Researcher: The binder covers a strand and neighbouring, largely hydrophobic helices of a ribbon-helix-helix CopG domain-containing protein from Methanocorpusculum.

Target: MRKHIYINVTDEEFHTLDSIAENLGFISRTELFTACAHLLLYGETAGKIPDGITADQLTRLHHYSEDVNCMQRTFMEIVRETALPVIAMKGIATAENAFGEDIKHLIYERCGMVPEDTDIRTWFRVFKNLHRAELLEYRSRQFAAALAGDGE

Starting minibinder: MRKIEVEVPDDISEEIVYIAIHYYLGLRPSESYTSPESVELLKKILKEHGLEDRMDVDAFVRNR

Co-folded model of the target and the binder:
């Protein structure tokens, strides 16, 4: 027996989820999401949830998950260490232009994959939203430092 | 925000489905899932089900 639940996602996430499902061999978002639950509860052992999802589909999903998590983690670490001042003072568009290609290179070195430019743009937006307090604190420290050093 | 309907077996909790989707697809969970209380509850749920090996909760929270 099955039940219906609702998951809230961003517009960007909503748009890409059909493509993810198709690329991994799932018929629908529902099948993809059921496979995620299967993978968490039972790993790659097919047939634990009676849903027709194959071991090959679970393996592909798991592999995708490892790749996405590596790239996202690597992005967030690099941006926090290198691009945060530019994001805080000049914005994410400037940071993307200044650092985007170097970040893709570093992600390739660490994860073996190159993210798309649209992924980079989305992840900059995510970083800004998640680290808003840290970015505002950085701006405040820079403003305070400018006032203290304003002894011309 | 967009709402996606998910059809899951009756015996799987909504929290497990939510966590699995966000973890395996790299989606960002809502702020209500990242409080210290929510993180401890998540660890407890995973431990009770023997699922500690399936995800790294600290990394999941930290990467948001």
């Amino acid at each position: 027996m099955r039940k219906h639940i609702y998951i809230n996602v961003t517009d960007e996430e909503f748009h890409t989820l059909d493509s993810i499902a198709e690329n991994l061999g799932f018929i629908s978002r529902t099948e993809l999401f059921t496979a995620c639950a299967h993978l968490l509860l039972y790993g790659e052992t097919a047939g634990k949830i009676p849903d027709g999802i194959t071991a090959d589909q679970l393996t592909r999903l798991h592999h995708y998950s490892e790749d996405v998590n590596c790239m996202q983690r690597t992005f967030m670490e690099i941006v926090r260490e290198t691009a945060l001042p530019v994001i805080a003072m000049k914005g994410i568009a400037t940071a993307e232009n200044a650092f985007g290609e170097d970040i893709k290179h570093l992600i390739y070195e660490r994860c073996g994959m190159v993210p798309e430019d649209t992924d980079i743009r989305t992840w900059f937006r995510v970083f800004k939203n998640l680290h808003r307090a840290e970015l505002l604190e950085y701006r405040s420290r820079q403003f305070a430092a400018a006032l203290a050093g304003d002894g011309e | 925000m967009r709402k996606i309907e998910v059809e899951v077996p009756d015996d799987i909790s909504e929290e497990i489905v939510y966590i699995a989707i966000h973890y395996y697809l790299g989606l960002r969970p809502s702020e209500s899932y990242t409080s210290p209380e929510s993180v401890e509850l998540l660890k407890k749920i995973l431990k009770e089900h023997g699922l500690e090996d399936r995800m790294d909760v600290d990394a999941f929270v930290r990467n948001r």

Modeller: The binder's opening strand pairs with the target's, and its first helix lies against those helices. All structures and binding effects here are computed, not measured.

Researcher: What about a binder with leucine in place of both Glu7 and Asp10, and valine in place of Arg54?

Modeller: Glu7 touches target Arg2 and His4, Asp10 hydrogen-bonds to target Met1 and Lys3, and Arg54 to target Leu40's backbone. This candidate is a poorer predicted binder. Val54 meets target Gln72 and Arg73 instead. Lost side-chain hydrogen bonds at positions 10 and 54 may contribute.

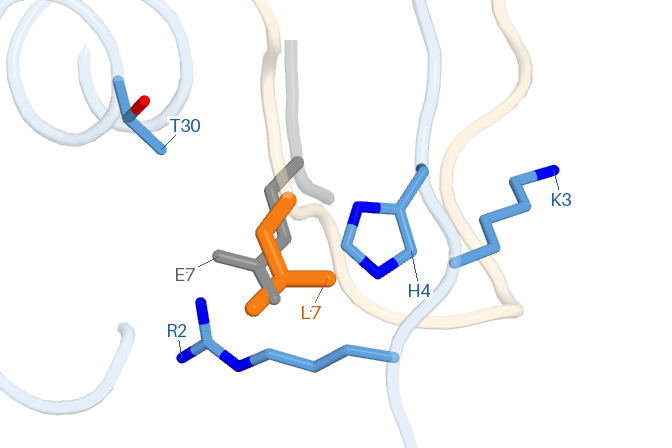
Leucine (orange) in place of Glu7 (gray), with target Arg2 and His4 (blue). Here and below, any dashes link polar atoms that lie close in one sampled model; some don't hold up in repeat predictions, and the text doesn't count them.

Researcher: Histidine in place of Met1, alanine in place of Val8, and asparagine in place of Ser13?

Modeller: Met1 covers target Asn8 through Thr10, Val8 pairs with target Lys3, and Ser13 has no lasting partner. Predicted binding is about unchanged, so the parent sequence stays. His1 touches only target Asn8, but Ala8 keeps the backbone pairing, which may matter more.

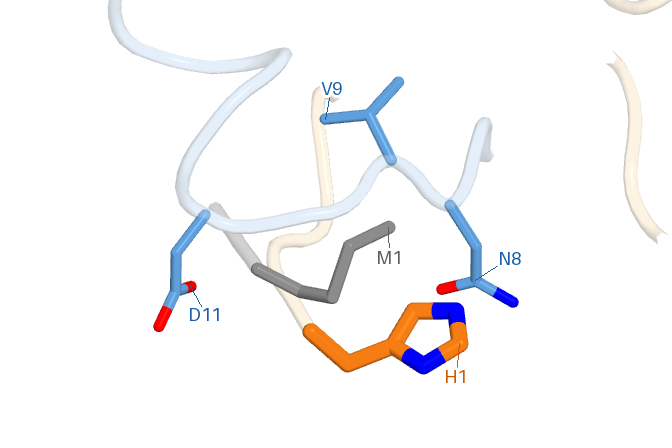
Histidine in place of Met1, overlaid near target Asn8 and Val9.

Researcher: Glutamate in place of Asp10, phenylalanine in place of Leu25, and glycine in place of Pro29?

Modeller: Asp10 meets the target's first three residues, Leu25 touches target Leu32, Phe33 and Cys36, and Pro29 lacks a steady partner. Together these are expected to reduce affinity. Phe25 reaches additional hydrophobic residues, but Glu10 loses a hydrogen bond and glycine may loosen its loop.

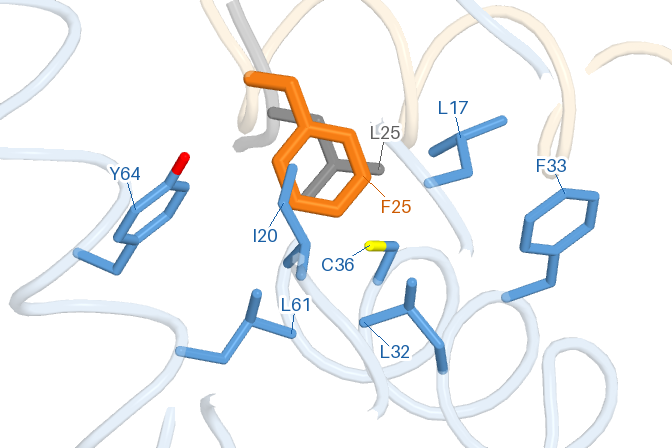
Phenylalanine in place of Leu25, among target Leu17, Leu32 and Tyr64.

Researcher: Arginine in place of Lys3?

Modeller: This strand lysine rests against target Tyr6. The substitution is predicted to be helpful and enters the parent sequence. Arginine keeps that contact, its flat guanidinium perhaps suiting the ring better, and binder Arg64 gains a hydrogen bond to target Asn69.

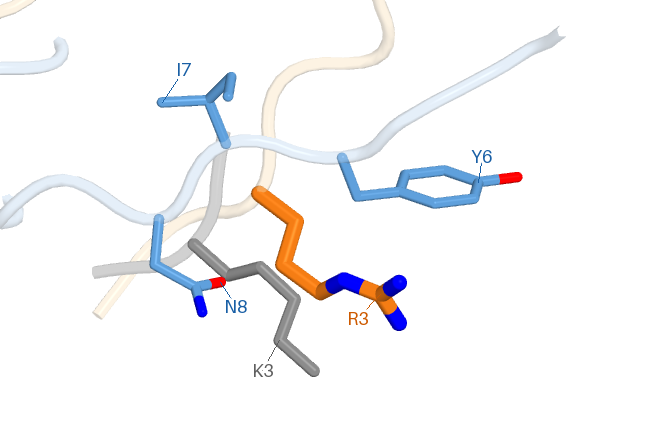
Arginine in place of Lys3, beside target Tyr6.

Researcher: Glutamate in place of Asp10, valine in place of Ile21, and leucine in place of His49?

Modeller: Asp10 meets the target's N-terminus, Ile21 touches target Ile7 and Phe33, and His49, in the second helix, has no regular partner. This is a better predicted binder, and all three carry forward. Val21 meets target Phe33 and Cys36, binder His22 hydrogen-bonds to target Glu13, and binder Leu25 reaches target Ile20 and Tyr64. The first helix may sit better, though no single substitution can be credited.

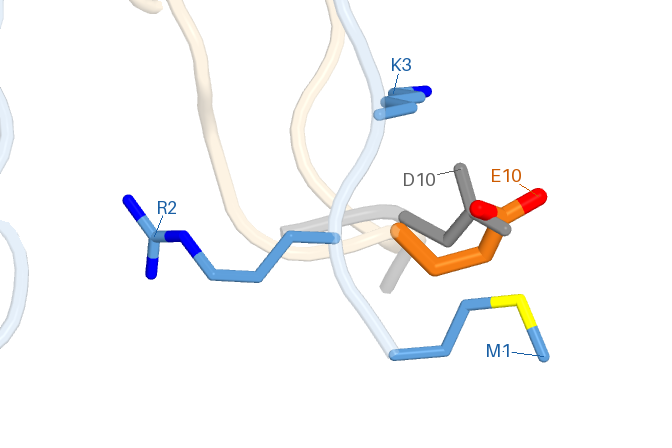
Glutamate in place of Asp10, near target Met1 and Lys3.

Researcher: Lysine in place of Arg54?

Modeller: This loop arginine hydrogen-bonds to the backbone of target Leu39, Leu40 and Leu41. The change is expected to reduce affinity sharply. Lysine holds no lasting contact, suggesting that charge cannot replace arginine's spread of hydrogen-bond donors.

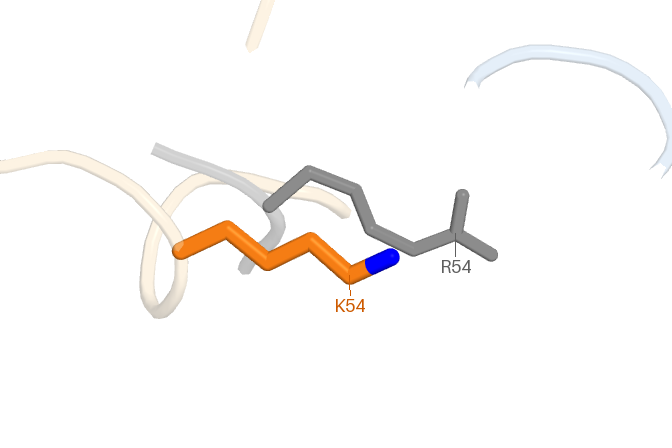
Lysine in place of Arg54, with the binders overlaid.

Researcher: Asparagine in place of Thr34?

Modeller: Thr34 occupies a loop without steady target contact. The substitution is predicted to be very harmful. Asparagine also lacks a partner, and although hydrogen bonds to target Arg2 and Asn69 disappear elsewhere, the contacts offer no clear cause.

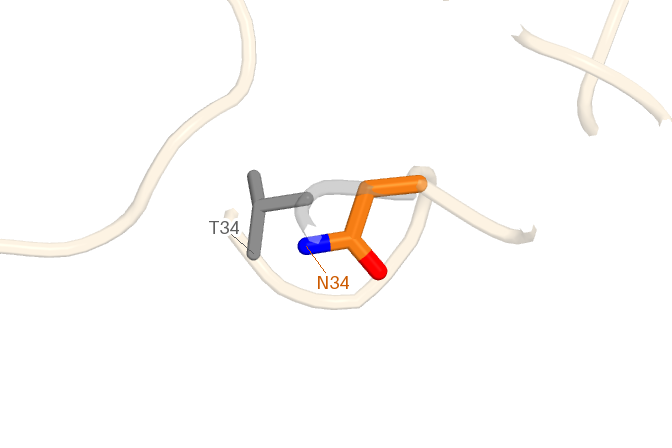
Asparagine in place of Thr34, with the binders overlaid.

Researcher: Isoleucine in place of Tyr23?

Modeller: Tyr23's backbone hydrogen-bonds to target Asn69. The candidate is a much poorer predicted binder. Isoleucine only grazes the target and the bond is lost, perhaps because its branched side chain disturbs the helix.

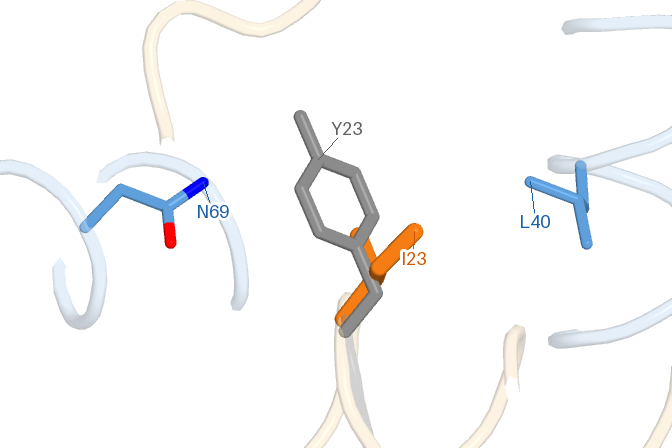
Isoleucine in place of Tyr23, near target Leu40 and Asn69.

Researcher: Leucine in place of Gly26, aspartate in place of Glu31, and phenylalanine in place of Met55?

Modeller: All lie in loops: Gly26's backbone bonds to target Gln72, Glu31 has no stable partner, and Met55 brushes target Leu40. Expected affinity falls steeply. The binder cannot be placed reliably, so its contacts are unknown. Position 26 might need glycine's flexibility.

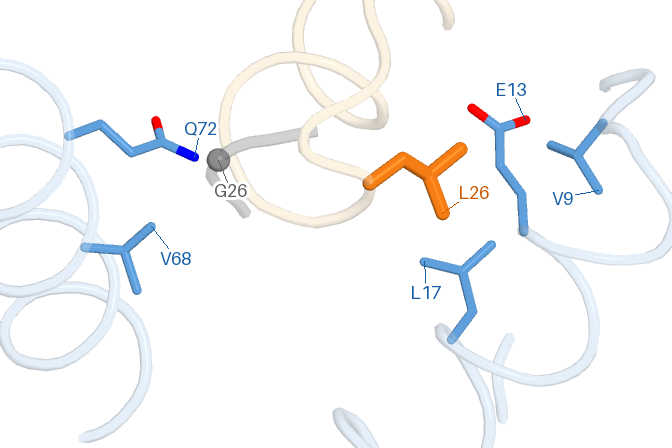
Leucine in place of Gly26, laid onto the parent's pose near target Val68 and Gln72.

Researcher: Glycine in place of Pro29, alone?

Modeller: Pro29 has no persistent target contact. Replacing it is predicted to be harmful. Glycine skims target Asn8 through Thr10, while binder Ile4 loses target Arg29 and Phe33. Proline's rigidity probably supports the loop.

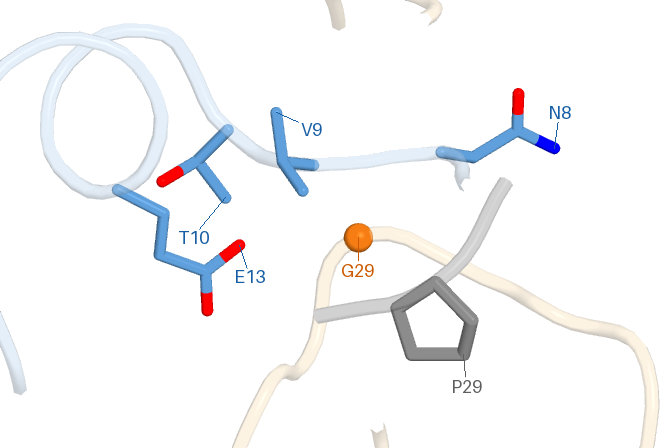
Glycine in place of Pro29, near target Thr10 and Glu13.

Researcher: And just phenylalanine in place of Met55?

Modeller: Met55 lightly touches target Leu40. This yields a poorer predicted binder. The ring rests against that leucine, but contacts with target Leu41, Cys36 and Glu13 vanish elsewhere, so its bulk may unsettle the fit.

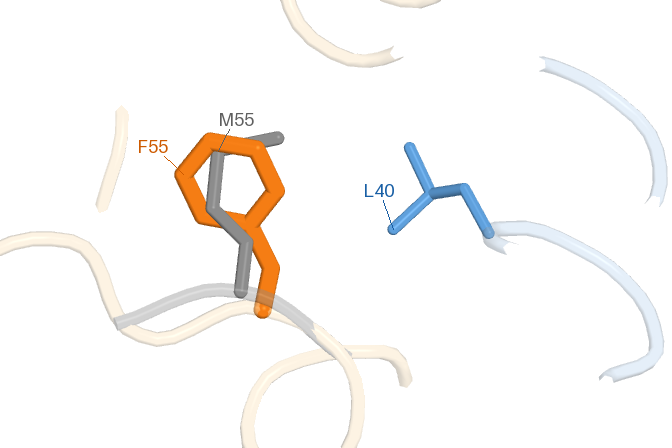
Phenylalanine in place of Met55, beside target Leu40.

Researcher: Leucine in place of Tyr18, aspartate in place of Glu31, and phenylalanine in place of Met55?

Modeller: Helical Tyr18 lies against target Ile7, while the other two make little or no contact. The combination is expected to reduce affinity greatly. Leu18 keeps its partner, Asp31 and Phe55 find none, and binder Glu7 loses its salt bridge to target Arg2. Their separate effects are unclear.

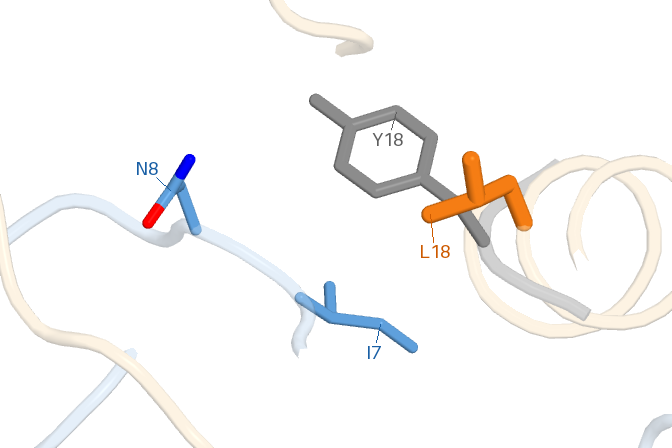
Leucine in place of Tyr18, near target Ile7 and Asn8.

Researcher: Leucine in place of Tyr18 by itself?

Modeller: Starting from that same contact with target Ile7, this is predicted to be very harmful. The contact persists, but binder His22 and Leu25 lose partners. The aromatic ring may help position the helix, which could also explain the previous candidate.

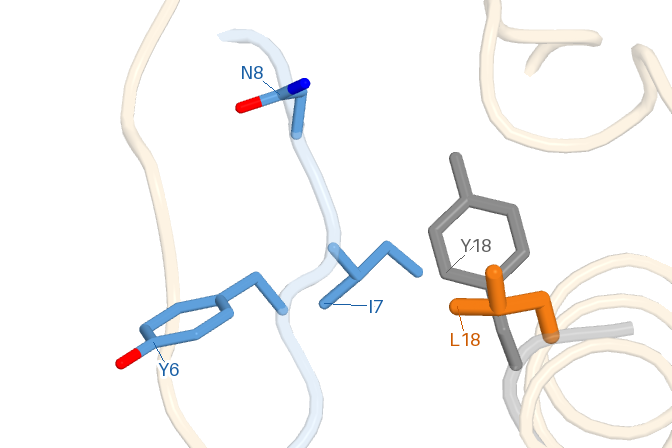
Leucine in place of Tyr18, with target Tyr6, Ile7 and Asn8.

Researcher: Leucine in place of Val6, serine in place of Glu7, and isoleucine in place of Arg28?

Modeller: Val6 touches target Phe33 and Thr34, Glu7 forms the salt bridge to target Arg2, and Arg28 grazes target Glu13 and Val126. The result is a far poorer predicted binder. Strand pairing survives and Ile28 meets target Val126, but serine offers only a neutral hydrogen bond, and leucine may crowd the strand.

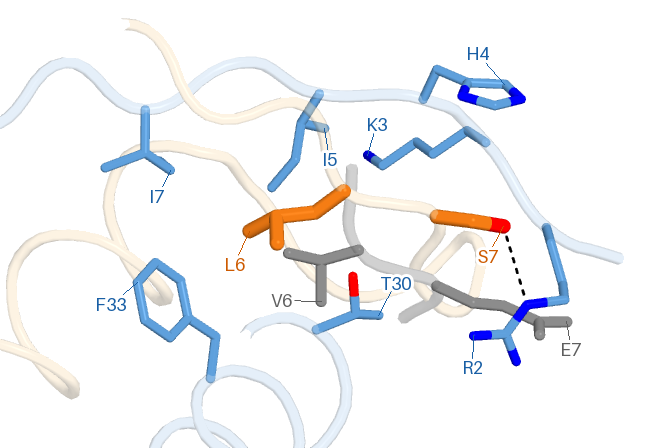
Leucine in place of Val6 and serine in place of Glu7, near target Arg2, Ile5 and Phe33.

Researcher: Lysine in place of Arg64?

Modeller: This terminal arginine hydrogen-bonds to target Asn69. A large reduction in affinity is expected. Lysine finds no steady partner, possibly for lack of reach, and binder Asn63 loses target Arg73.

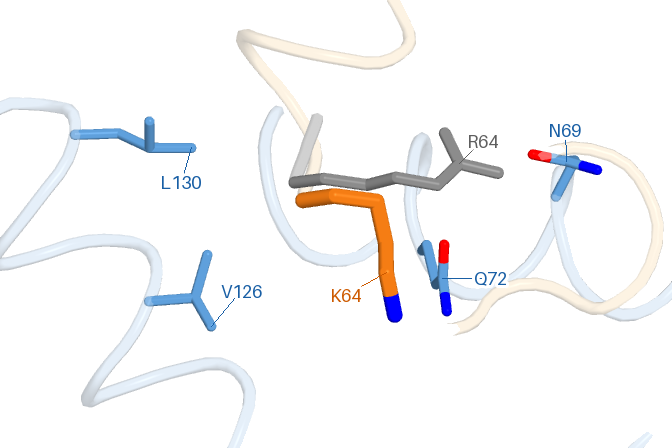
Lysine in place of Arg64, near target Asn69 and Gln72.

Researcher: Lysine in place of both Arg3 and Tyr18, and isoleucine in place of Val21?

Modeller: Arg3 touches target Tyr6, Tyr18 target Ile7, and Val21 target Phe33 and Cys36. These substitutions are predicted to be strongly harmful. Both lysines keep those partners, but contacts with target Glu13 and Ile20 go. Losing the ring and reversing earlier substitutions may both contribute.

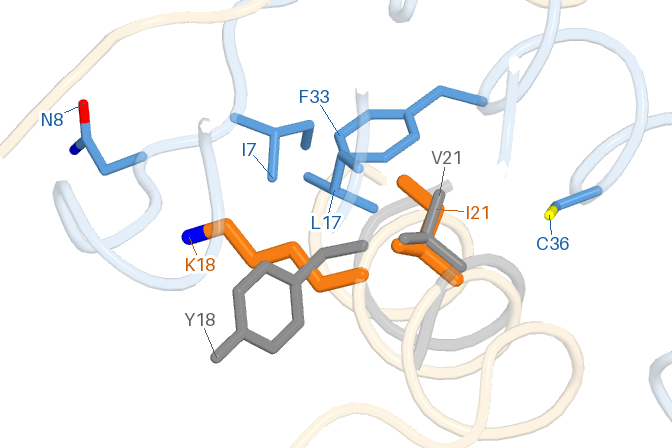
Isoleucine in place of Val21 and lysine in place of Tyr18, near target Ile7 and Phe33.

Researcher: Leucine in place of Tyr24?

Modeller: Helical Tyr24 nestles among target Cys36, Leu39, Leu40 and Ser65. This candidate is a much poorer predicted binder. The binder shifts, taking leucine toward target Leu17, Ile20 and Leu32, which suggests that the larger ring anchors the pose.

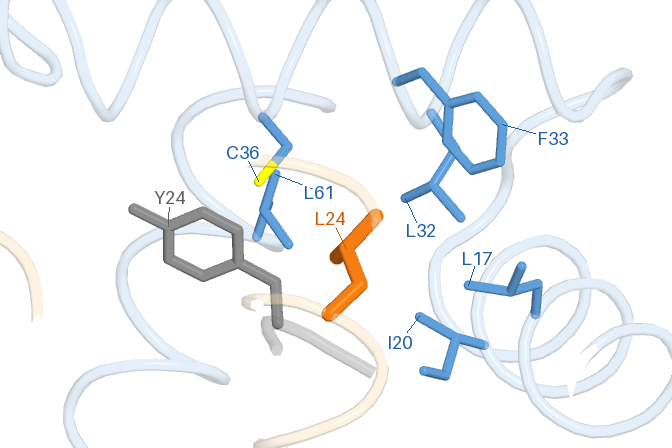
Leucine in place of Tyr24, overlaid near target Leu17, Ile20 and Leu32.

Researcher: Arginine in place of His22?

Modeller: His22 hydrogen-bonds to target Glu13. Arginine is expected to reduce affinity. It forms a salt bridge there, but binder Val21 and Leu25 lose packing, which probably outweighs the charge pairing.

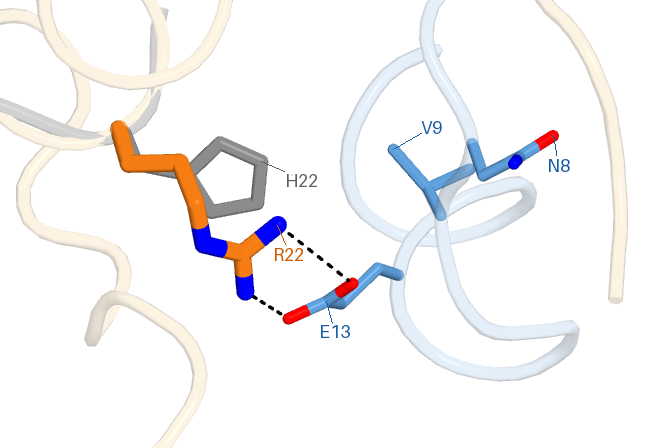
Arginine in place of His22, beside target Glu13.

Researcher: Which design is best overall?

Modeller: The one carrying Arg3, Glu10, Val21 and Leu49, a far better predicted binder than the start: MRRIEVEVPEDISEEIVYIAVHYYLGLRPSESYTSPESVELLKKILKELGLEDRMDVDAFVRNR

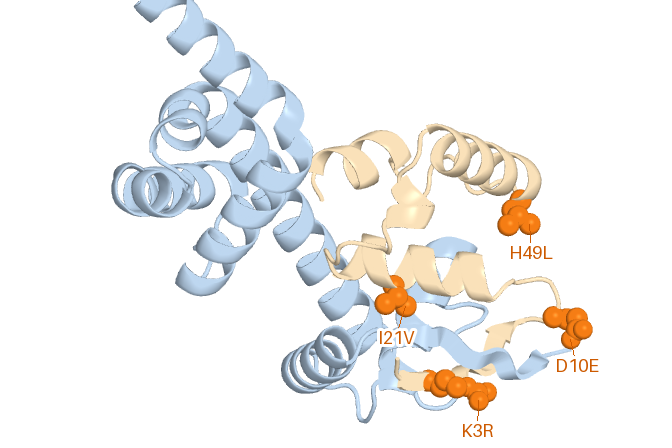
The final complex, with the target pale blue, the binder pale orange and substituted side chains as orange spheres.

Researcher: What does this target want from a binder?

Modeller: The predictions favor a paired strand, with Arg3 against target Tyr6 and, less certainly, compact Val6 and acidic Glu7. In the binder's helix they favor tyrosines at 18, 23 and 24, aliphatic Val21 and Leu25 around target Cys36, and His22 facing target Glu13. Binder Arg54 and Arg64 supply hydrogen bonds that lysine does not reproduce.

They argue against trading those tyrosines for aliphatic residues, putting phenylalanine at 55, or gaining a salt bridge at the expense of packing. Binder Pro29 and Thr34 also appear worth keeping, although neither steadily touches the target.